# Mutating a nanobody against a YybH family protein

The target is a YybH family protein from Actinomycetes.

Target sequence: MLDTVYEPEAVFVRRDGVRVSGAERRAANAGILALGRPIEVTPRQVHVAGDLALLIVDWSIEGHLAATATDVAKRGEDGLWRYVIDNPFGIDAP

Starting nanobody, numbered sequentially: DVQLVESGGGLVQPGGSLRLSCAASESIVSTYTLAWYRQGPGEQRELVAVIFSGGRINYADSVKGRFTISRDNAKNMVYLLMSNLRPEDTAVYYCNRNQRPPWGQGTQVTVSS

Computed backbone of the complex, before any changes:
Amino acid sequence: MLDTVYEPEAVFVRRDGVRVSGAERRAANAGILALGRPIEVTPRQVHVAGDLALLIVDWSIEGHLAATATDVAKRGEDGLWRYVIDNPFGIDAP
Amino acid sequence: DVQLVESGGGLVQPGGSLRLSCAASESIVSTYTLAWYRQGPGEQRELVAVIFSGGRINYADSVKGRFTISRDNAKNMVYLLMSNLRPEDTAVYYCNRNQRPPWGQGTQVTVSS
């Protein structure tokens, strides 16, 4: 399974609309993984312009939560795509 | 503010069927991801079915094959058809968008022999 990779300065938008990065972003991701529940991710739309991609992604955590994310990814010089914005609640965020 | 009102609960025998309804106060059922949750006595609230804004549907493993979520955009309604009900399905059922407060009052489903 390919893991999603984040840029070092990537922004995560919390449910309350607060944007976090760095260590706080990693802590938020770790909290989700600590649930120990299967996570399903299904890209609905991918819109690419050069080295940028806008992603509309349906996702769910088994038995816990489901939402549609609006994310931005960037392709690096190594050809790999990494998140720069992870907005898991999409238009439903404050 | 959007309000979601659950209805259709009741007492049913094991193996029976019941259809729950979720009425939205606005035309939002195709805009937002909407889901059914349930909470049994002394338990945490559990996601059981979701219909994503784009129309994709997911179910919890415990209800897959027995429950069907659907929506009627013209009526601003989301439904949960529950079939082959089991005592373990006994819970208050809630309709919500991505666990966003406030939660409605829910609708009680009781499966009892």

Every structure and effect described here comes from computer prediction, not measurement.

## Step 1: T33K+N98Y

Problem: Is T33K+N98Y worth keeping?

Solution: No, predicted binding declines sharply. In CDR1, T33 hydrogen-bonds to target T68; in CDR3, N98 bonds to target R15 and D92. The mutant cannot be placed confidently. Larger side chains may crowd these sites, but neither mutation can be blamed individually.

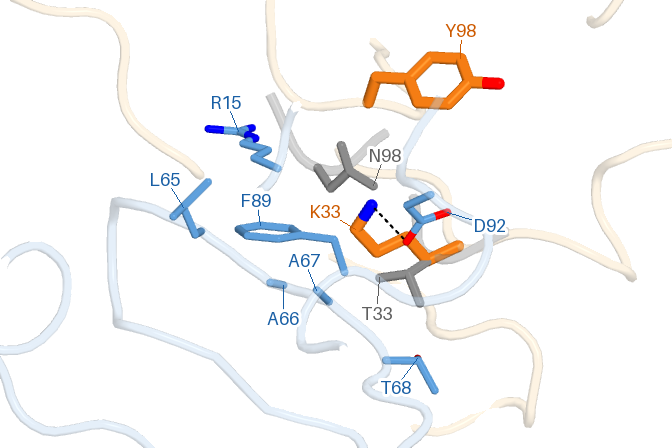
T33K+N98Y near target R15, T68 and D92, with old side chains gray, new ones orange and target residues blue. In every panel, a dashed line is a polar contact in that particular model; some don't hold up in repeat predictions, and the text doesn't count them.

## Step 2: T31W

Problem: What is the likely effect of T31W?

Solution: A loss in binding is predicted. Threonine and tryptophan both merely graze target I91 from CDR1, so the large ring finds no extra packing. The contacts leave the loss unexplained.

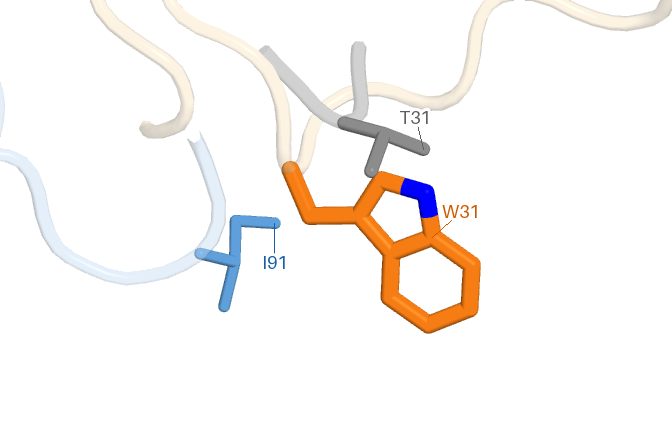
T31W beside target I91.

## Step 3: F52E

Problem: Would you expect F52E to loosen the binder's hold?

Solution: Yes, the predicted hold loosens greatly. F52 in CDR2 rests against target D58, W59, A66 and A67, whereas glutamate yields no reliable pose. Losing the ring and bringing negative charge near target D58 probably both hurt.

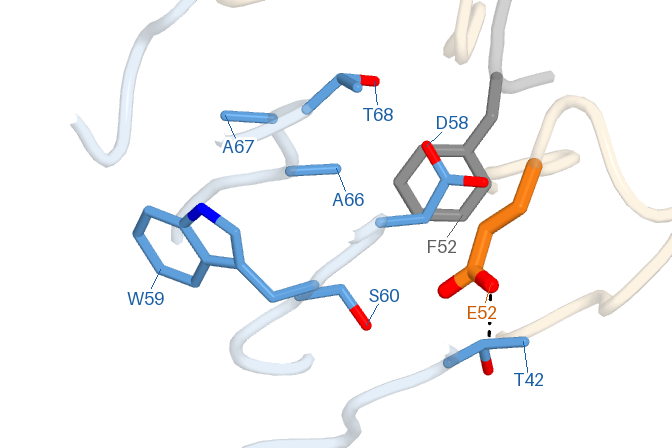
F52E among target D58, W59, A66 and A67.

## Step 4: T31K

Problem: What does T31K do to affinity?

Solution: It raises predicted affinity and enters the running best. Lysine only brushes target I91, as threonine does, so direct contacts do not explain the gain. Its positive charge might suit the acidic target at longer range.

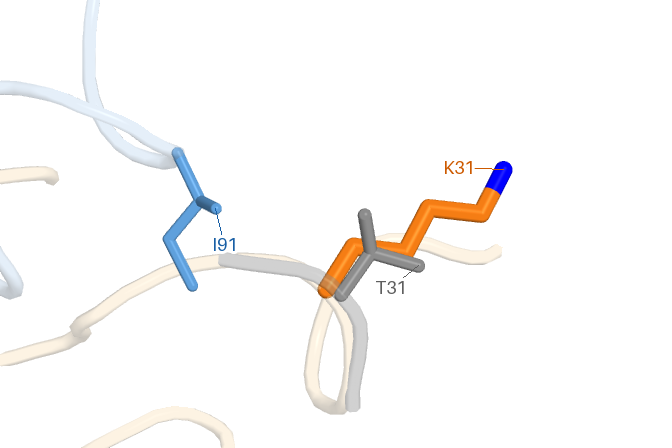
T31K beside target I91.

## Step 5: T33I

Problem: Is T33I worth adopting?

Solution: No, predicted binding declines. In the running best, T33 hydrogen-bonds to target D92 and packs against target A66 and A67. Isoleucine touches target A67 and T68 but loses those bonds, and binder Q99 leaves target L65. A small polar side chain seems preferable.

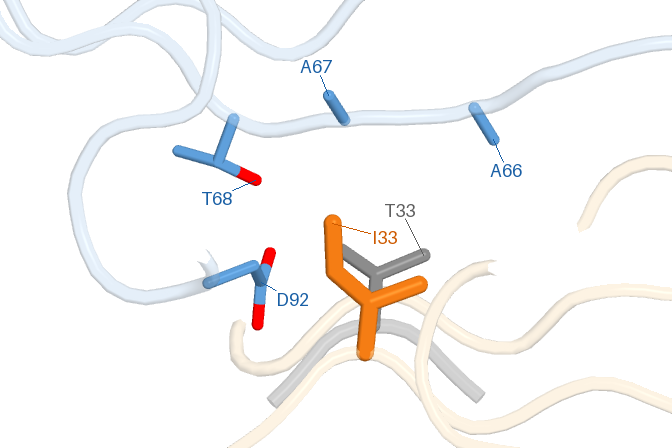
T33I with target A66, A67, T68 and D92.

## Step 6: Y59R

Problem: How is Y59R likely to affect binding?

Solution: No real change is expected. Neither residue at this CDR2 position makes lasting contact with the target, so Y59 stays.

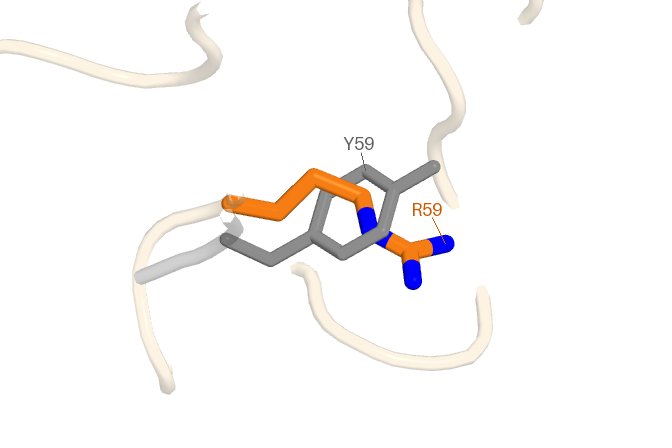
Y59R, with no target residue close enough to draw.

## Step 7: R97V

Problem: Should R97V weaken the hold?

Solution: Yes, it weakens in the prediction. R97 in CDR3 hydrogen-bonds to the backbone of target D92 and A93. Valine, short and nonpolar, only leans on target D92, apparently a poor substitute.

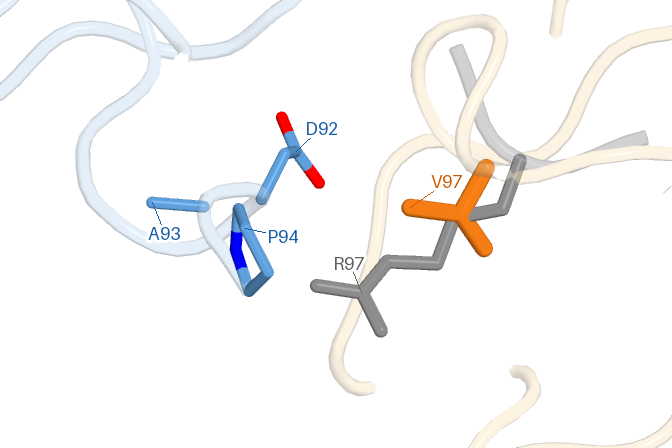
R97V near target D92 and A93.

## Step 8: K31P

Problem: Where does K31P take affinity?

Solution: Far lower, by prediction. Proline packs on target I91 more closely than lysine, but binder T33 loses target A67. Its rigid backbone may distort CDR1.

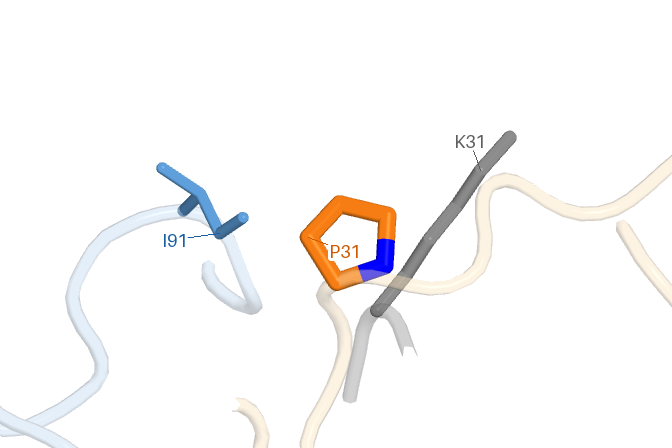
K31P beside target I91.

## Step 9: R100I

Problem: Does R100I earn a place?

Solution: Yes, predicted binding improves, and it joins the running best. Both residues lie against target P94 from CDR3, but hydrophobic isoleucine plausibly suits the proline ring better. Binder N98 also gains packing on target D92.

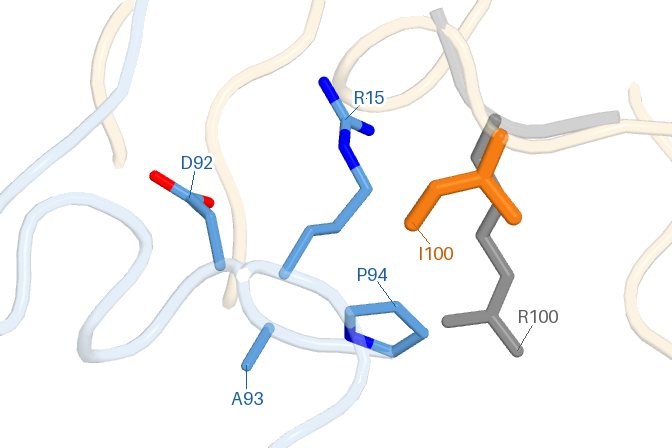
R100I near target D92 and P94.

## Step 10: Y32V+R56N

Problem: What is likely to follow from Y32V+R56N?

Solution: The prediction is weaker binding. In CDR1, valine only skims target I91, where tyrosine packs. In CDR2, asparagine trades arginine's salt bridge to target D58 and packing on target T42 for a hydrogen bond to D58. Either loss could be responsible.

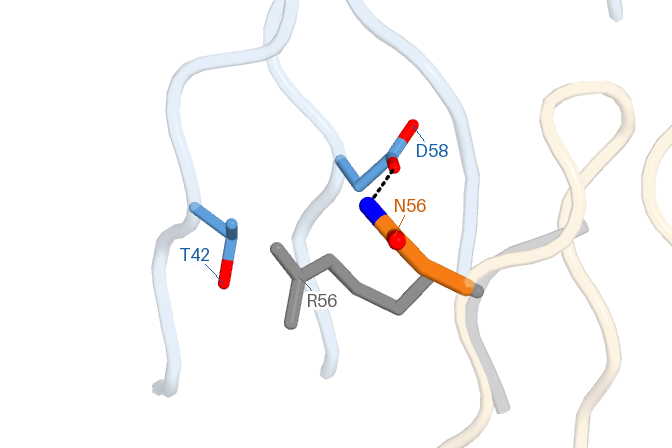
R56N near target T42 and D58.

## Step 11: Y32D

Problem: Would you expect Y32D to loosen the grip?

Solution: Yes, the modelled grip loosens greatly, leaving no dependable pose. Aspartate removes the ring resting on target I91 and may be repelled by neighboring target D92.

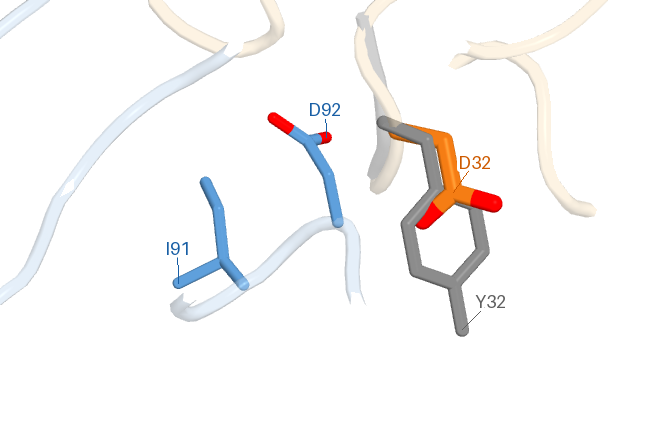
Y32D near target I91 and D92.

## Step 12: S30G+Q99K

Problem: What does S30G+Q99K do to affinity?

Solution: It raises computed affinity, and both enter the running best. Position 30 in CDR1 has no stable target contact either way. In CDR3, lysine keeps glutamine's packing on target L65 and its bond to the target H64 backbone, adding another hydrogen bond to H64. That may help, though neither mutation is tested alone.

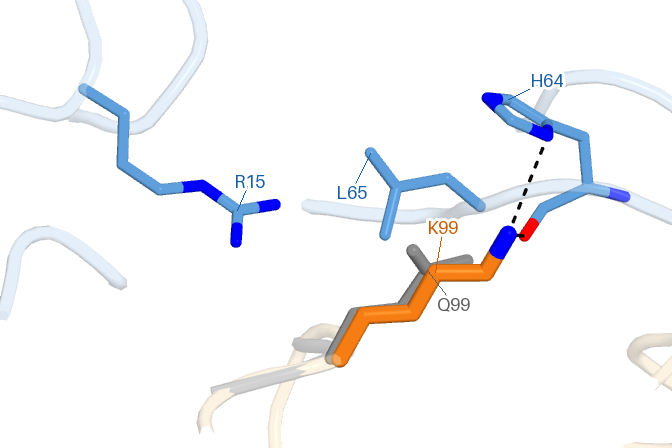
Q99K near target H64 and L65.

## Step 13: V50G

Problem: Is V50G worth keeping?

Solution: Not especially; predicted binding barely changes. Glycine gives up this CDR2 valine's packing on target A66, suggesting that the contact contributes little. V50 stays.

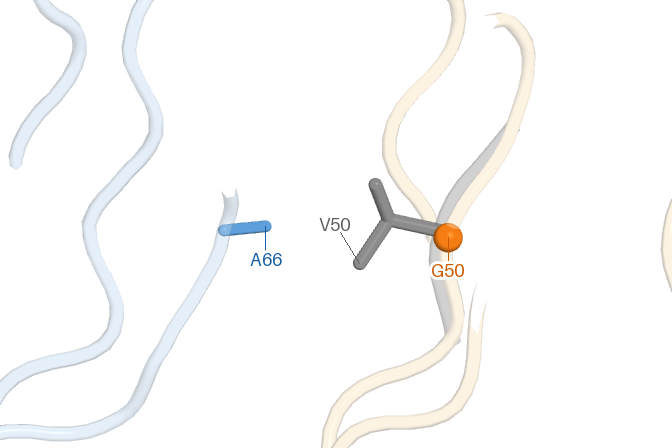
V50G beside target A66.

## Step 14: S53L

Problem: What is the likely effect of S53L?

Solution: A large loss in predicted binding. S53 in CDR2 hydrogen-bonds to target R44. Leucine packs on target I91 instead, while binder T33 and N98 lose target A66. The extra bulk may shift neighboring loops.

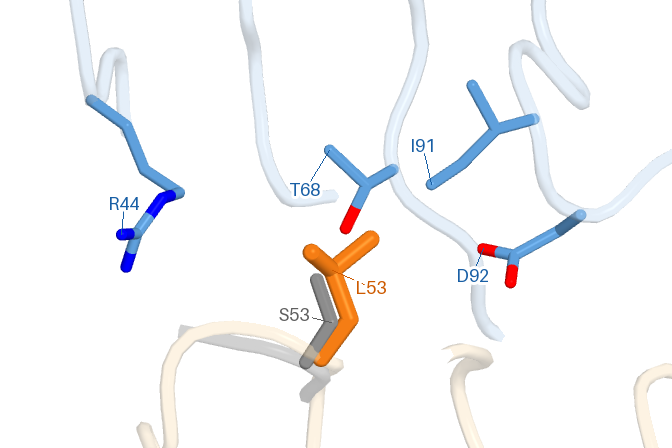
S53L with target R44 and I91.

## Step 15: K99G

Problem: Should K99G slacken the hold?

Solution: Yes, the predicted hold slackens. Glycine loses lysine's bonds to target H64 and scarcely reaches target L65. Binder N98 also loses contacts with target A66 and D92, so a long side chain may steady CDR3.

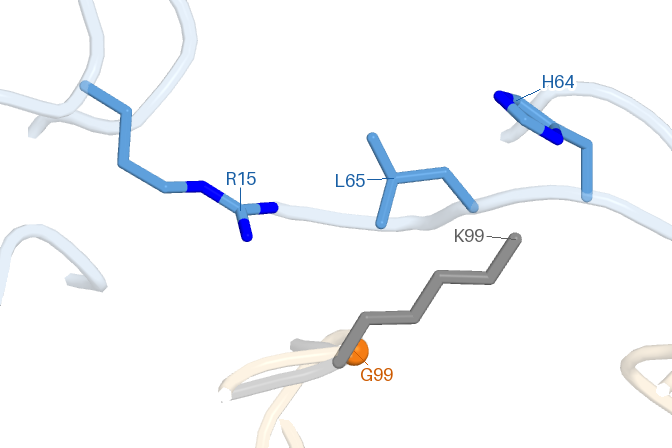
K99G near target R15, H64 and L65.

## Step 16: G54D+I100R

Problem: How does G54D+I100R change affinity?

Solution: It sharply lowers predicted affinity. In CDR2, aspartate forms a salt bridge with target R44, which glycine only grazes, but sits near negatively charged target D58. Arginine swaps packing on target P94 for a bond to the target D92 backbone. Step 9 suggests this reversal is costly; aspartate's share is unknown.

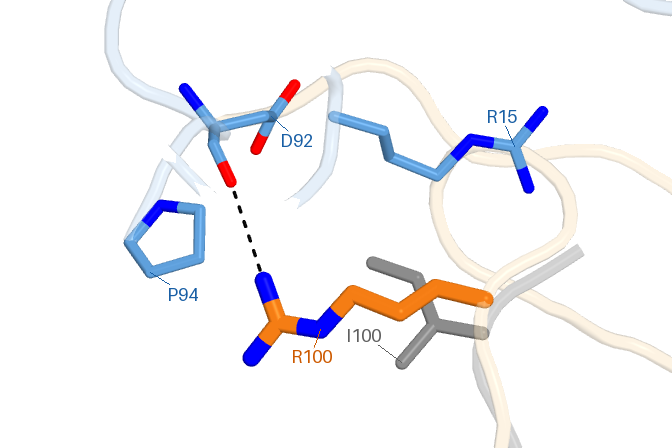
I100R near target D92 and P94.

## What this target wants

The best design overall carries S30G+T31K+Q99K+R100I and is predicted to bind far better than the start, with a confidently modelled interface.

Final sequence: DVQLVESGGGLVQPGGSLRLSCAASESIVGKYTLAWYRQGPGEQRELVAVIFSGGRINYADSVKGRFTISRDNAKNMVYLLMSNLRPEDTAVYYCNRNKIPPWGQGTQVTVSS

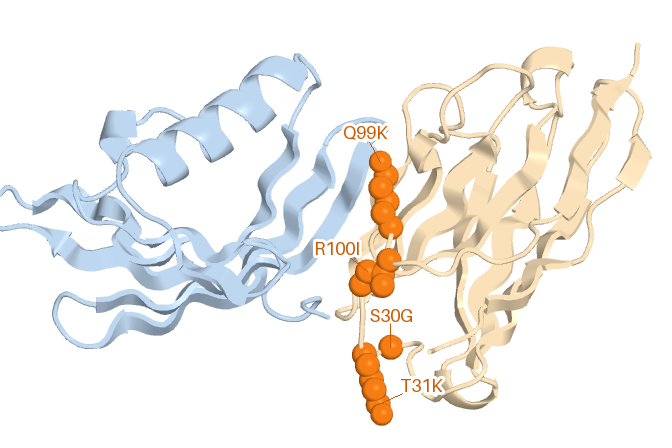
The final complex, with the target pale blue, the binder pale orange and mutated side chains as orange spheres.

The predictions favor an aromatic F52 against target W59, A66 and A67, and a ring at binder position 32. They favor polar partners for the target's hydrogen-bonding groups: small T33 for target D92, R97 for the target D92 and A93 backbone, small S53 for target R44, and long K99 for target H64. Hydrophobic I100 suits target P94, and lysine fares best among residues tried at binder position 31.

Binder R56 and N98 also sit in the interface but change only in paired mutations, while the contacts of binder L47, N58 and D61 go untested. Binder positions 50 and 59 tolerate the mutations tried.

The predictions argue against acidic side chains at binder positions 32 and 52, proline or tryptophan at 31, glycine at 99, and trading hydrogen bonds for hydrophobic packing at 33, 53 or 97.